# Fitting a nanobody to a helix-turn-helix protein

We started with a 121-residue nanobody set against a helix-turn-helix protein from Hyphomicrobiales. All the structures and binding outcomes here were computed, not measured.

The target: MTGRDFSLLAAQIRAARGLLGWSQDYLAKGCKMHRSTLADLEGGKREPHEATLSVLMNELAAAGIQFTETGVQFRKWPPKTYVPSGVKSKK

The starting nanobody: QVQLVESGGGVVQPGRSLRLSCAASGFSLSYYEVGWYRQAPGKQRELVASIFEPLGKINYADSVKGRFTISRDNSKNTMYLQMNSLKPEDTAVYYCAKIVIISDGIKVDYWGQGTQVTVSS

In silico complex, binder last:
């Protein structure tokens, strides 16, 4: 499928953030991106940059989110506490 | 819990084909960057092909363009590498990988165990 509609993926990302109880600012910080970048992505109106989407999807996976055909869920309840990479102290 | 299991390697003559499979568990291939790396004796691992389905992005190393095709079957959560017109230079251990793309390049999140491909006359 070559014509991309990002509205479903954007909705799934918003829902994932909701499941985690994270603000846009917190998720954006966790992914080391500007909040406006995340807001644009969550709007679903245009194709996100590859690195932006890749990092975001992997942070949500690390936090325990599983994407399904039309939704999202926790992989296991209760999820382990996870601090996003951009929020963690460096080692 | 993330596991990547490769299969389909073997010994073949130059000019022949092989199809590698990578069965994934613990995540859905359709939402993450995944790909194939290879490591020839005495060399570093190199990216062969990758796919990021949410964006419809597919990349190939120059050395394999036109000969190799990456694909997936989401119902089986399995990725494939179709390798046509094999050359001795393609001899390597092939690994599937779950990848994170960052502004400075590619990081591999998880590796498979590898499958040997040997192309010899």
């Amino acid at each position: 499928m070559t014509g991309r509609d990002f509205s479903l993926l954007a909705a799934q990302i918003r829902a994932a953030r909701g499941l985690l109880g994270w603000s846009q600012d917190y998720l954006a910080k966790g992914c080391k991106m500007h909040r406006s970048t995340l807001a644009d992505l969550e709007g679903g109106k245009r194709e996100p940059h590859e690195a932006t989407l890749s990092v975001l999807m992997n942070e949500l996976a690390a936090a325990g989110i599983q994407f399904t055909e039309t939704g999202v869920q926790f992989r296991k309840w209760p999820p382990k506490t996870y601090v996003p990479s951009g929020v963690k102290s460096k080692k | 819990q993330v596991q990547l299991v490769e299969s389909g390697g073997g010994v073949v003559q130059p000019g022949r084909s092989l199809r590698l499979s990578c069965a994934a568990s613990g995540f859905s291939l359709s939402y993450y960057e995944v790909g194939w790396y290879r490591q020839a004796p005495g060399k570093q691992r190199e990216l062969v092909a990758s796919i990021f389905e949410p964006l419809g992005k597919i990349n190939y190393a120059d050395s394999v363009k036109g000969r190799f095709t990456i694909s997936r079957d989401n119902s089986k959560n399995t990725m494939y590498l179709q390798m046509n017109s094999l050359k001795p230079e393609d001899t390597a251990v092939y690994y599937c990988a779950k990848i994170v793309i960052i502004s400075d390049g590619i990081k591999v999140d998880y590796w498979g165990q590898g499958t040997q491909v040997t192309v010899s006359s």

Numbering is sequential along each chain, with no antibody scheme, and every swap was in the nanobody.

All three binding loops reached the target. In CDR1, Y31 lay against target L9, M57 and F67 and hydrogen bonded to the backbone of target T68. Its neighbour Y32 covered target M57, N58 and A61, while E33 sat near target E50.

In CDR2, F52 rested on target E50, L53 and S54, and L55 nestled among target F6, E47, P48, E50 and L53. Nanobody K57 formed a salt bridge with target E47. In CDR3, K98 and V100 met target N58, and I101 touched target E50 and A51, its backbone hydrogen bonding to target S54.

## Along the target helix from E50 to A61

The first mutant carried two swaps, Y to F at position 32 and I to T at position 102. Predicted binding was stronger, and this became the running best. F32 kept the contacts with target M57, N58 and A61, so the tyrosine hydroxyl seemed dispensable. T102 settled against target V55, where isoleucine had only grazed A51 and V55. Either swap could have supplied the gain.

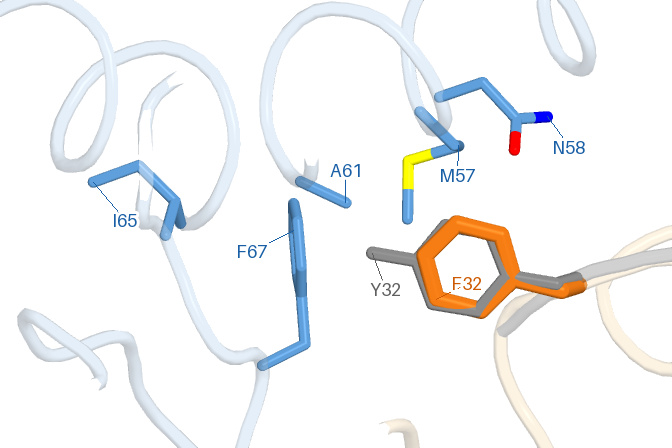
Y to F at position 32, with the old side chain gray, the new one orange, and target residues including M57, N58 and A61 blue. Only one of the repeated predictions is pictured each time, with dashes for its possible hydrogen bonds; the text follows the consensus of the predictions, so the two can differ.

Onto that went E to I at position 33 and I to V at position 101. The predicted effect was positive, and both were carried forward. E33 had held a negative charge beside target E50, and isoleucine replaced that likely repulsion with an uncharged contact. The shorter V101 let go of target E50 but kept A51 and the backbone hydrogen bond to S54. Charge relief was a plausible cause, though it was not tested alone.

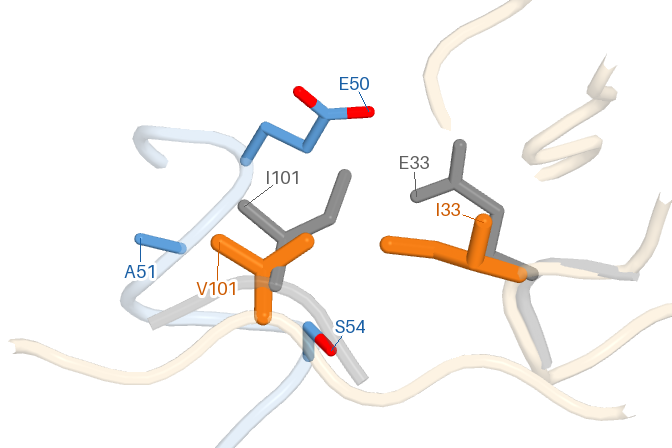
E to I at position 33 and I to V at position 101, beside target E50, A51 and S54.

Next came F to Y at position 32, I to P at position 33 and E to D at position 53. Predicted binding was far weaker than for the running best, and the nanobody could not be placed reliably. Previously, F32 and I33 had rested on the helix, and nanobody E53 had a backbone hydrogen bond to target R4. Tyrosine had already fitted at position 32, so suspicion fell more on the other swaps or the combination.

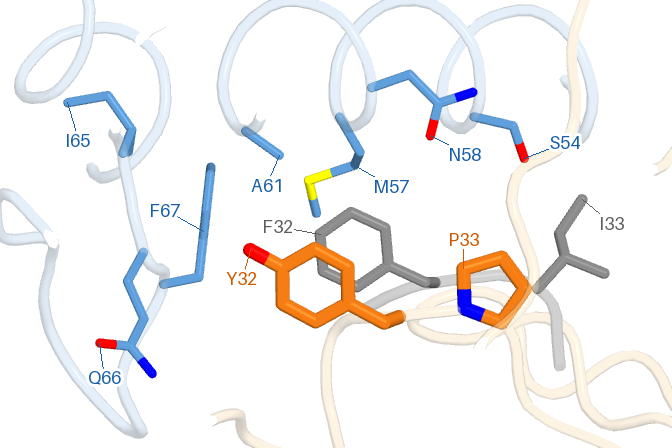
F to Y at position 32 and I to P at position 33, with target S54, M57, N58 and A61.

Swapping F to N at position 52 and T to I at position 102 was predicted to diminish binding greatly. No trustworthy arrangement of the complex emerged. Position 102, which had touched target V55, merely returned to its starting residue. The likelier culprit was therefore the small, polar asparagine replacing a ring that had covered target E50, L53 and S54.

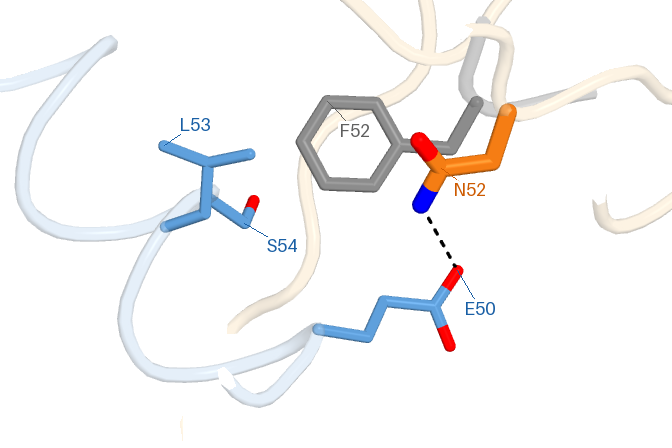
F to N at position 52, with target E50, L53 and S54.

## Around target L9, L53 and N58

The next mutant combined G to L at position 26, Y to M at position 31 and V to L at position 100. It was expected to be a weaker binder. M31 still reached target M57 and F67, but gave up L9 and the hydrogen bonds that tyrosine made in the running best, to target Q12 and the T68 backbone. Nanobody P54 also lost target L53. L100 added target S54 and V55 to its N58 contact, apparently without compensating, and position 26 only brushed target R75 either way.

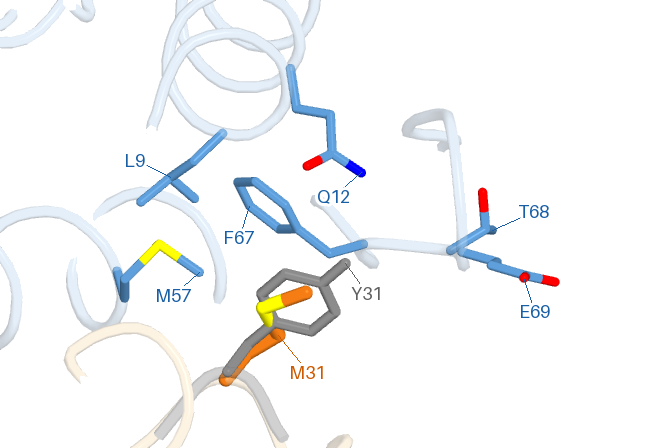
Y to M at position 31, among target L9, Q12, M57, F67 and T68.

In CDR2, F to I at position 52, P to L at position 54 and G to R at position 56 had a strongly negative predicted effect. I52 held only target L53, losing E50 and S54. L54 gained target F6 and L9, but R56 brought a positive charge against target R4, which glycine had scarcely touched. Hydrogen bonds from nanobody Y31 to target T68 and from nanobody E53 to target R4 also went. Those losses and the likely repulsion seemed to outweigh the added hydrophobic contact.

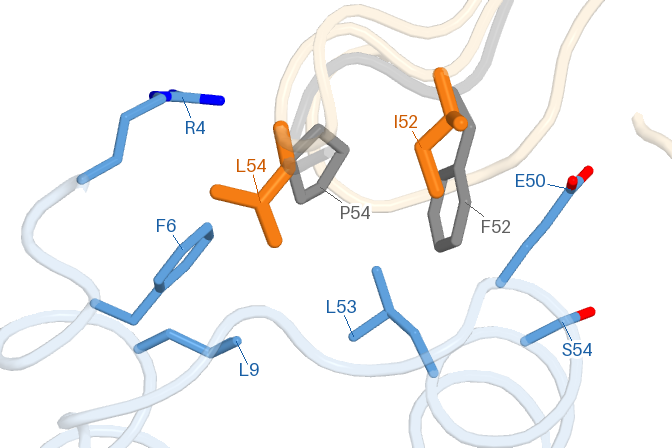
F to I at position 52 and P to L at position 54, near target R4, F6, L9, E50 and L53.

Then came a single swap, V to Y at position 100, and predicted binding was weaker. Both side chains leaned on target N58, so the contacts did not explain the drop. The much larger ring found no new partner.

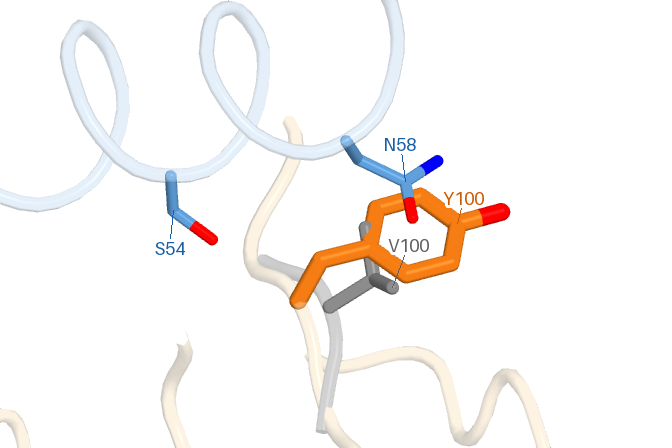
V to Y at position 100, beside target S54 and N58.

## The loop and helix around target E50

With L to F at position 55 and I to H at position 99, the nanobody was expected to be a far weaker binder. Its placement on the target became uncertain. L55 had fitted among target F6, E47, P48, E50 and L53, where a rigid ring may have been too bulky. I99 had only skimmed target S54 and N58, but histidine might have disturbed the shape of CDR3.

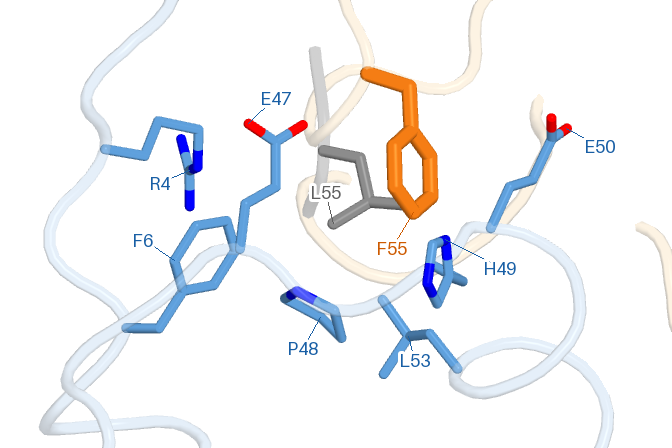
L to F at position 55, with target F6, E47, P48, E50 and L53.

Pairing I to P at position 33 with V to T at position 101 was predicted to diminish binding. Position 33 traded target E50 for S54. T101 kept valine's contacts and added a hydrogen bond to target E50, while nanobody S28 gained one to the backbone of target F67. However, nanobody V100 lost target N58, perhaps because proline shifted how the loops sat. Extra hydrogen bonds did not guarantee a better prediction.

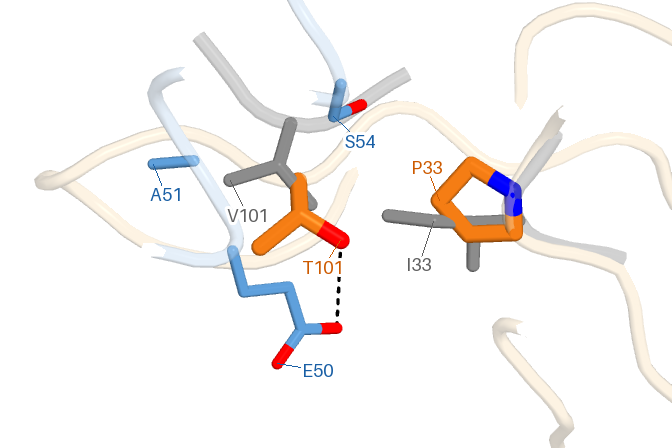
I to P at position 33 and V to T at position 101, near target E50, A51 and S54.

Another mutant took F to H at position 52 and V to S at position 100. Predicted binding was much weaker. Histidine hardly reached target E50 and L53, where phenylalanine had lain closely, and nanobody P54 slipped off target L53. S100 turned valine's contact with target N58 into a hydrogen bond, and nanobody V101 picked up target E50. A smaller, more polar ring seemed a poor substitute at position 52, though serine may have shared the blame.

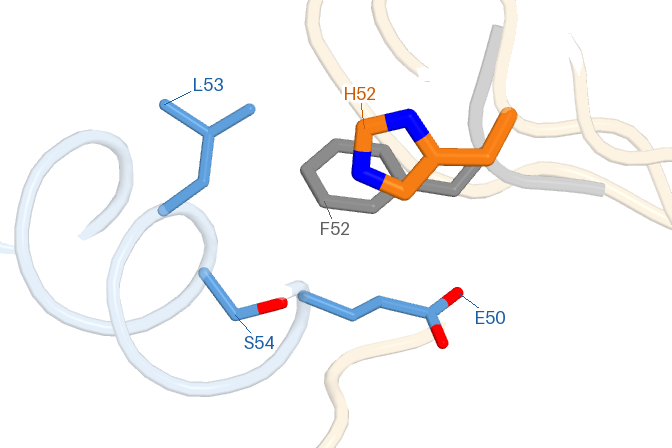
F to H at position 52, facing target E50, L53 and S54.

## The target strand at F67 and its surroundings

On its own, S to T at position 28 was predicted to boost binding, and it became the running best. Serine had made only glancing contact with target F67, whereas threonine hydrogen bonded to its backbone. Both carry a hydroxyl, so threonine's extra methyl group may have helped hold it in a useful orientation.

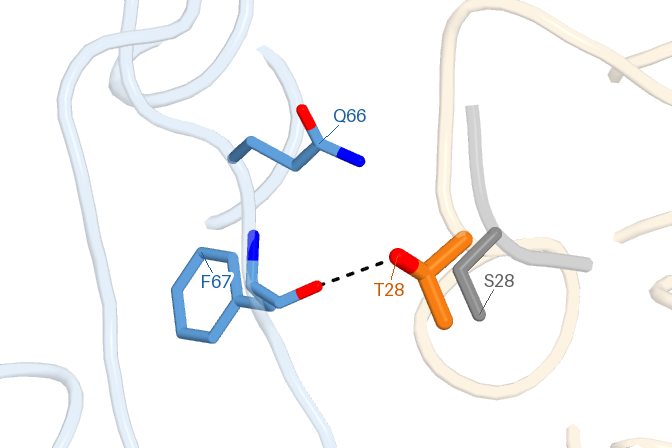
S to T at position 28, next to target Q66 and F67.

The following mutant had T to M at position 28, P to I at position 54 and I to S at position 106. It was expected to be a stronger binder, and all three swaps were kept. M28 surrendered the new hydrogen bond and lay along target F67, T68 and E69, suggesting that a long, flexible side chain could serve here too.

Nanobody positions 53 and 54 both lost backbone hydrogen bonds to target R4, and I54 only lightly touched target R4, F6, L9 and L53. Position 106 had no lasting target contact before or after. Methionine offered the most visible explanation, but its share was not isolated.

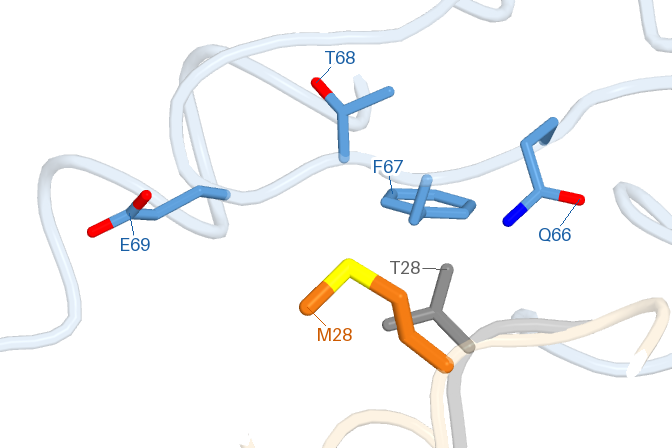
T to M at position 28, along target Q66, F67, T68 and E69.

For Y to E at position 31 with F to L at position 52, the predicted effect was sharply negative. There was no dependable model of the complex to inspect. Two aromatic rings had gone at once, one from target L9, Q12, M57 and F67, the other from target E50, L53 and S54. A charged glutamate probably suited the largely hydrophobic site of Y31 poorly.

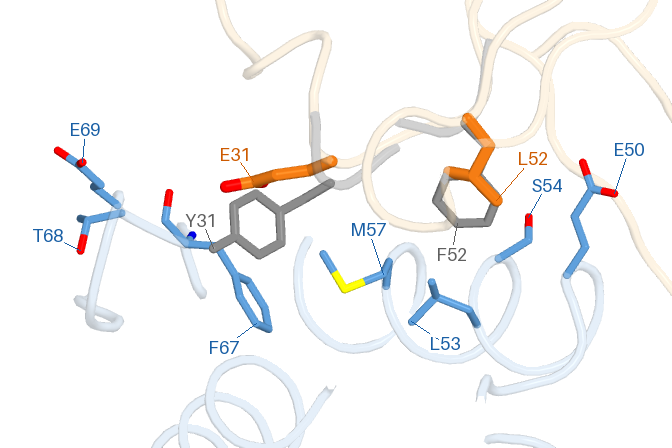
Y to E at position 31 and F to L at position 52, with target E50, L53, M57, F67 and T68.

## Where CDR3 and its neighbours meet the helix

Swapping I to N at position 33 and V to Y at position 101 left predicted binding far weaker. Asparagine kept little of isoleucine's contact with target E50. Y101 retained the backbone hydrogen bond, spread over target E50, A51 and S54, and hydrogen bonded to E50, but nanobody T102 came away from target V55. The large ring may have made its contacts at its neighbours' expense.

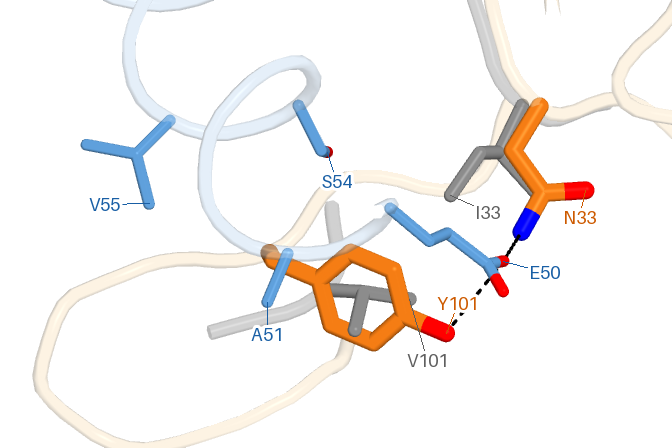
I to N at position 33 and V to Y at position 101, near target E50, A51, S54 and V55.

Together, E to Q at position 53, L to M at position 55 and V to Q at position 100 had a negative predicted effect. M55 kept target F6, E47, P48 and L53 but lost E50, hinting that branched leucine filled this site better. Q53 lost an already faint contact with target R4, along with a charge that could have attracted it. Q100 met target N58, as valine had.

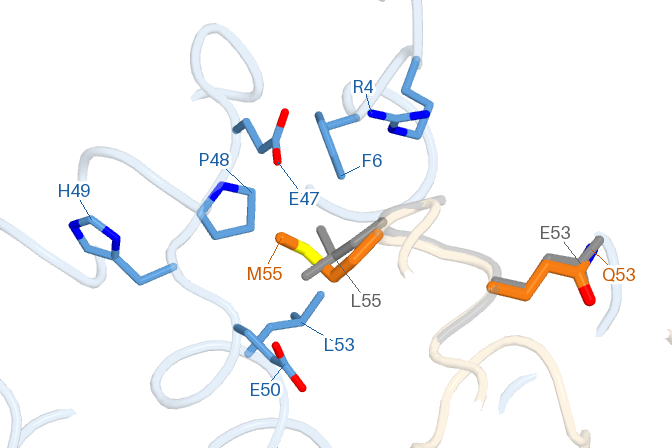
E to Q at position 53 and L to M at position 55, among target R4, F6, E47, P48, E50 and L53.

A mutant with I to L at position 99 and V to I at position 101 was expected to be a weaker binder. Position 99 stayed at the fringe of target S54 and N58. I101 kept valine's contacts and regained target E50, while nanobody Y31 lost its hydrogen bond to the target T68 backbone. Even conservative swaps in CDR3 may thus have altered the seating of CDR1.

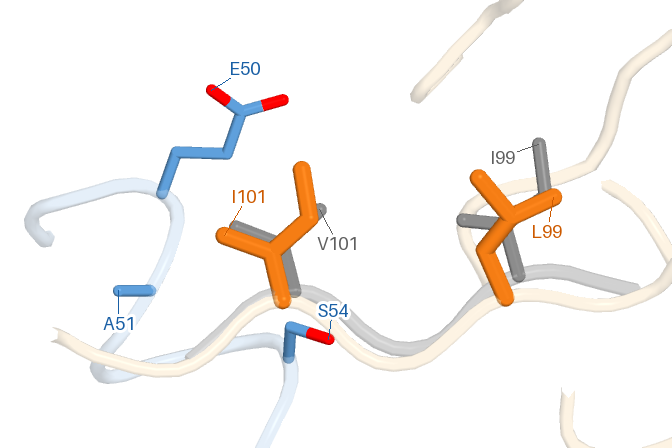
I to L at position 99 and V to I at position 101, with target E50, A51 and S54.

## The whole interface

The best design overall was the mutant that introduced M28, I54 and S106, on top of F32, I33, V101 and T102. Its predicted binding was far stronger than that of the starting nanobody, and its interface was modelled with confidence.

Its sequence: QVQLVESGGGVVQPGRSLRLSCAASGFMLSYFIVGWYRQAPGKQRELVASIFEILGKINYADSVKGRFTISRDNSKNTMYLQMNSLKPEDTAVYYCAKIVVTSDGSKVDYWGQGTQVTVSS

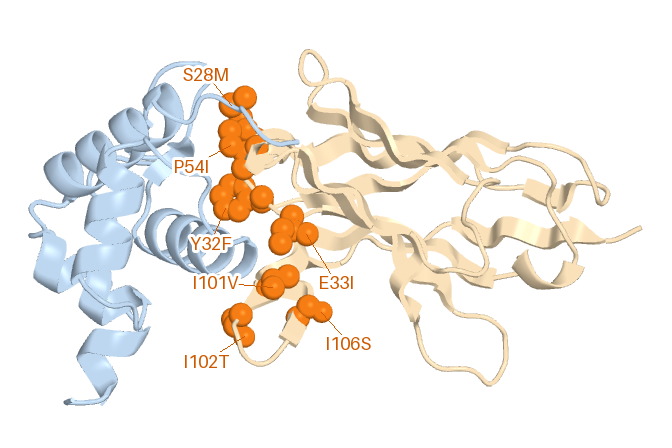
The whole final complex, with the target pale blue, the nanobody pale orange, and side chains that differ from the start as orange spheres.

So what did this target want? The predictions favored a core of aromatic and aliphatic side chains. Nanobody Y31 supplied a ring for target L9, M57 and F67, plus hydrogen bonds to Q12 and T68. Nanobody F32 and F52 covered the helix, and L55 filled the site by target F6 and P48. Every mutant that replaced Y31, F52 or L55 fared worse, and far worse whenever F52 went, although each carried other swaps too.

Around that core, the predictions favored uncharged isoleucine at position 33 opposite target E50, compact valines at 100 and 101, and threonine at 102 against target V55. Nanobody K98 kept its hydrogen bond to target N58 but was never varied. Position 28 could engage the strand through a threonine hydrogen bond or, in the best design, through methionine's broader contact.

The predictions argued against like charges facing target E50 or R4, proline at position 33, and extra bulk at 100 or 101, though only tyrosine at 100 was tested alone. They also tended to disfavor a new contact bought by loosening the core.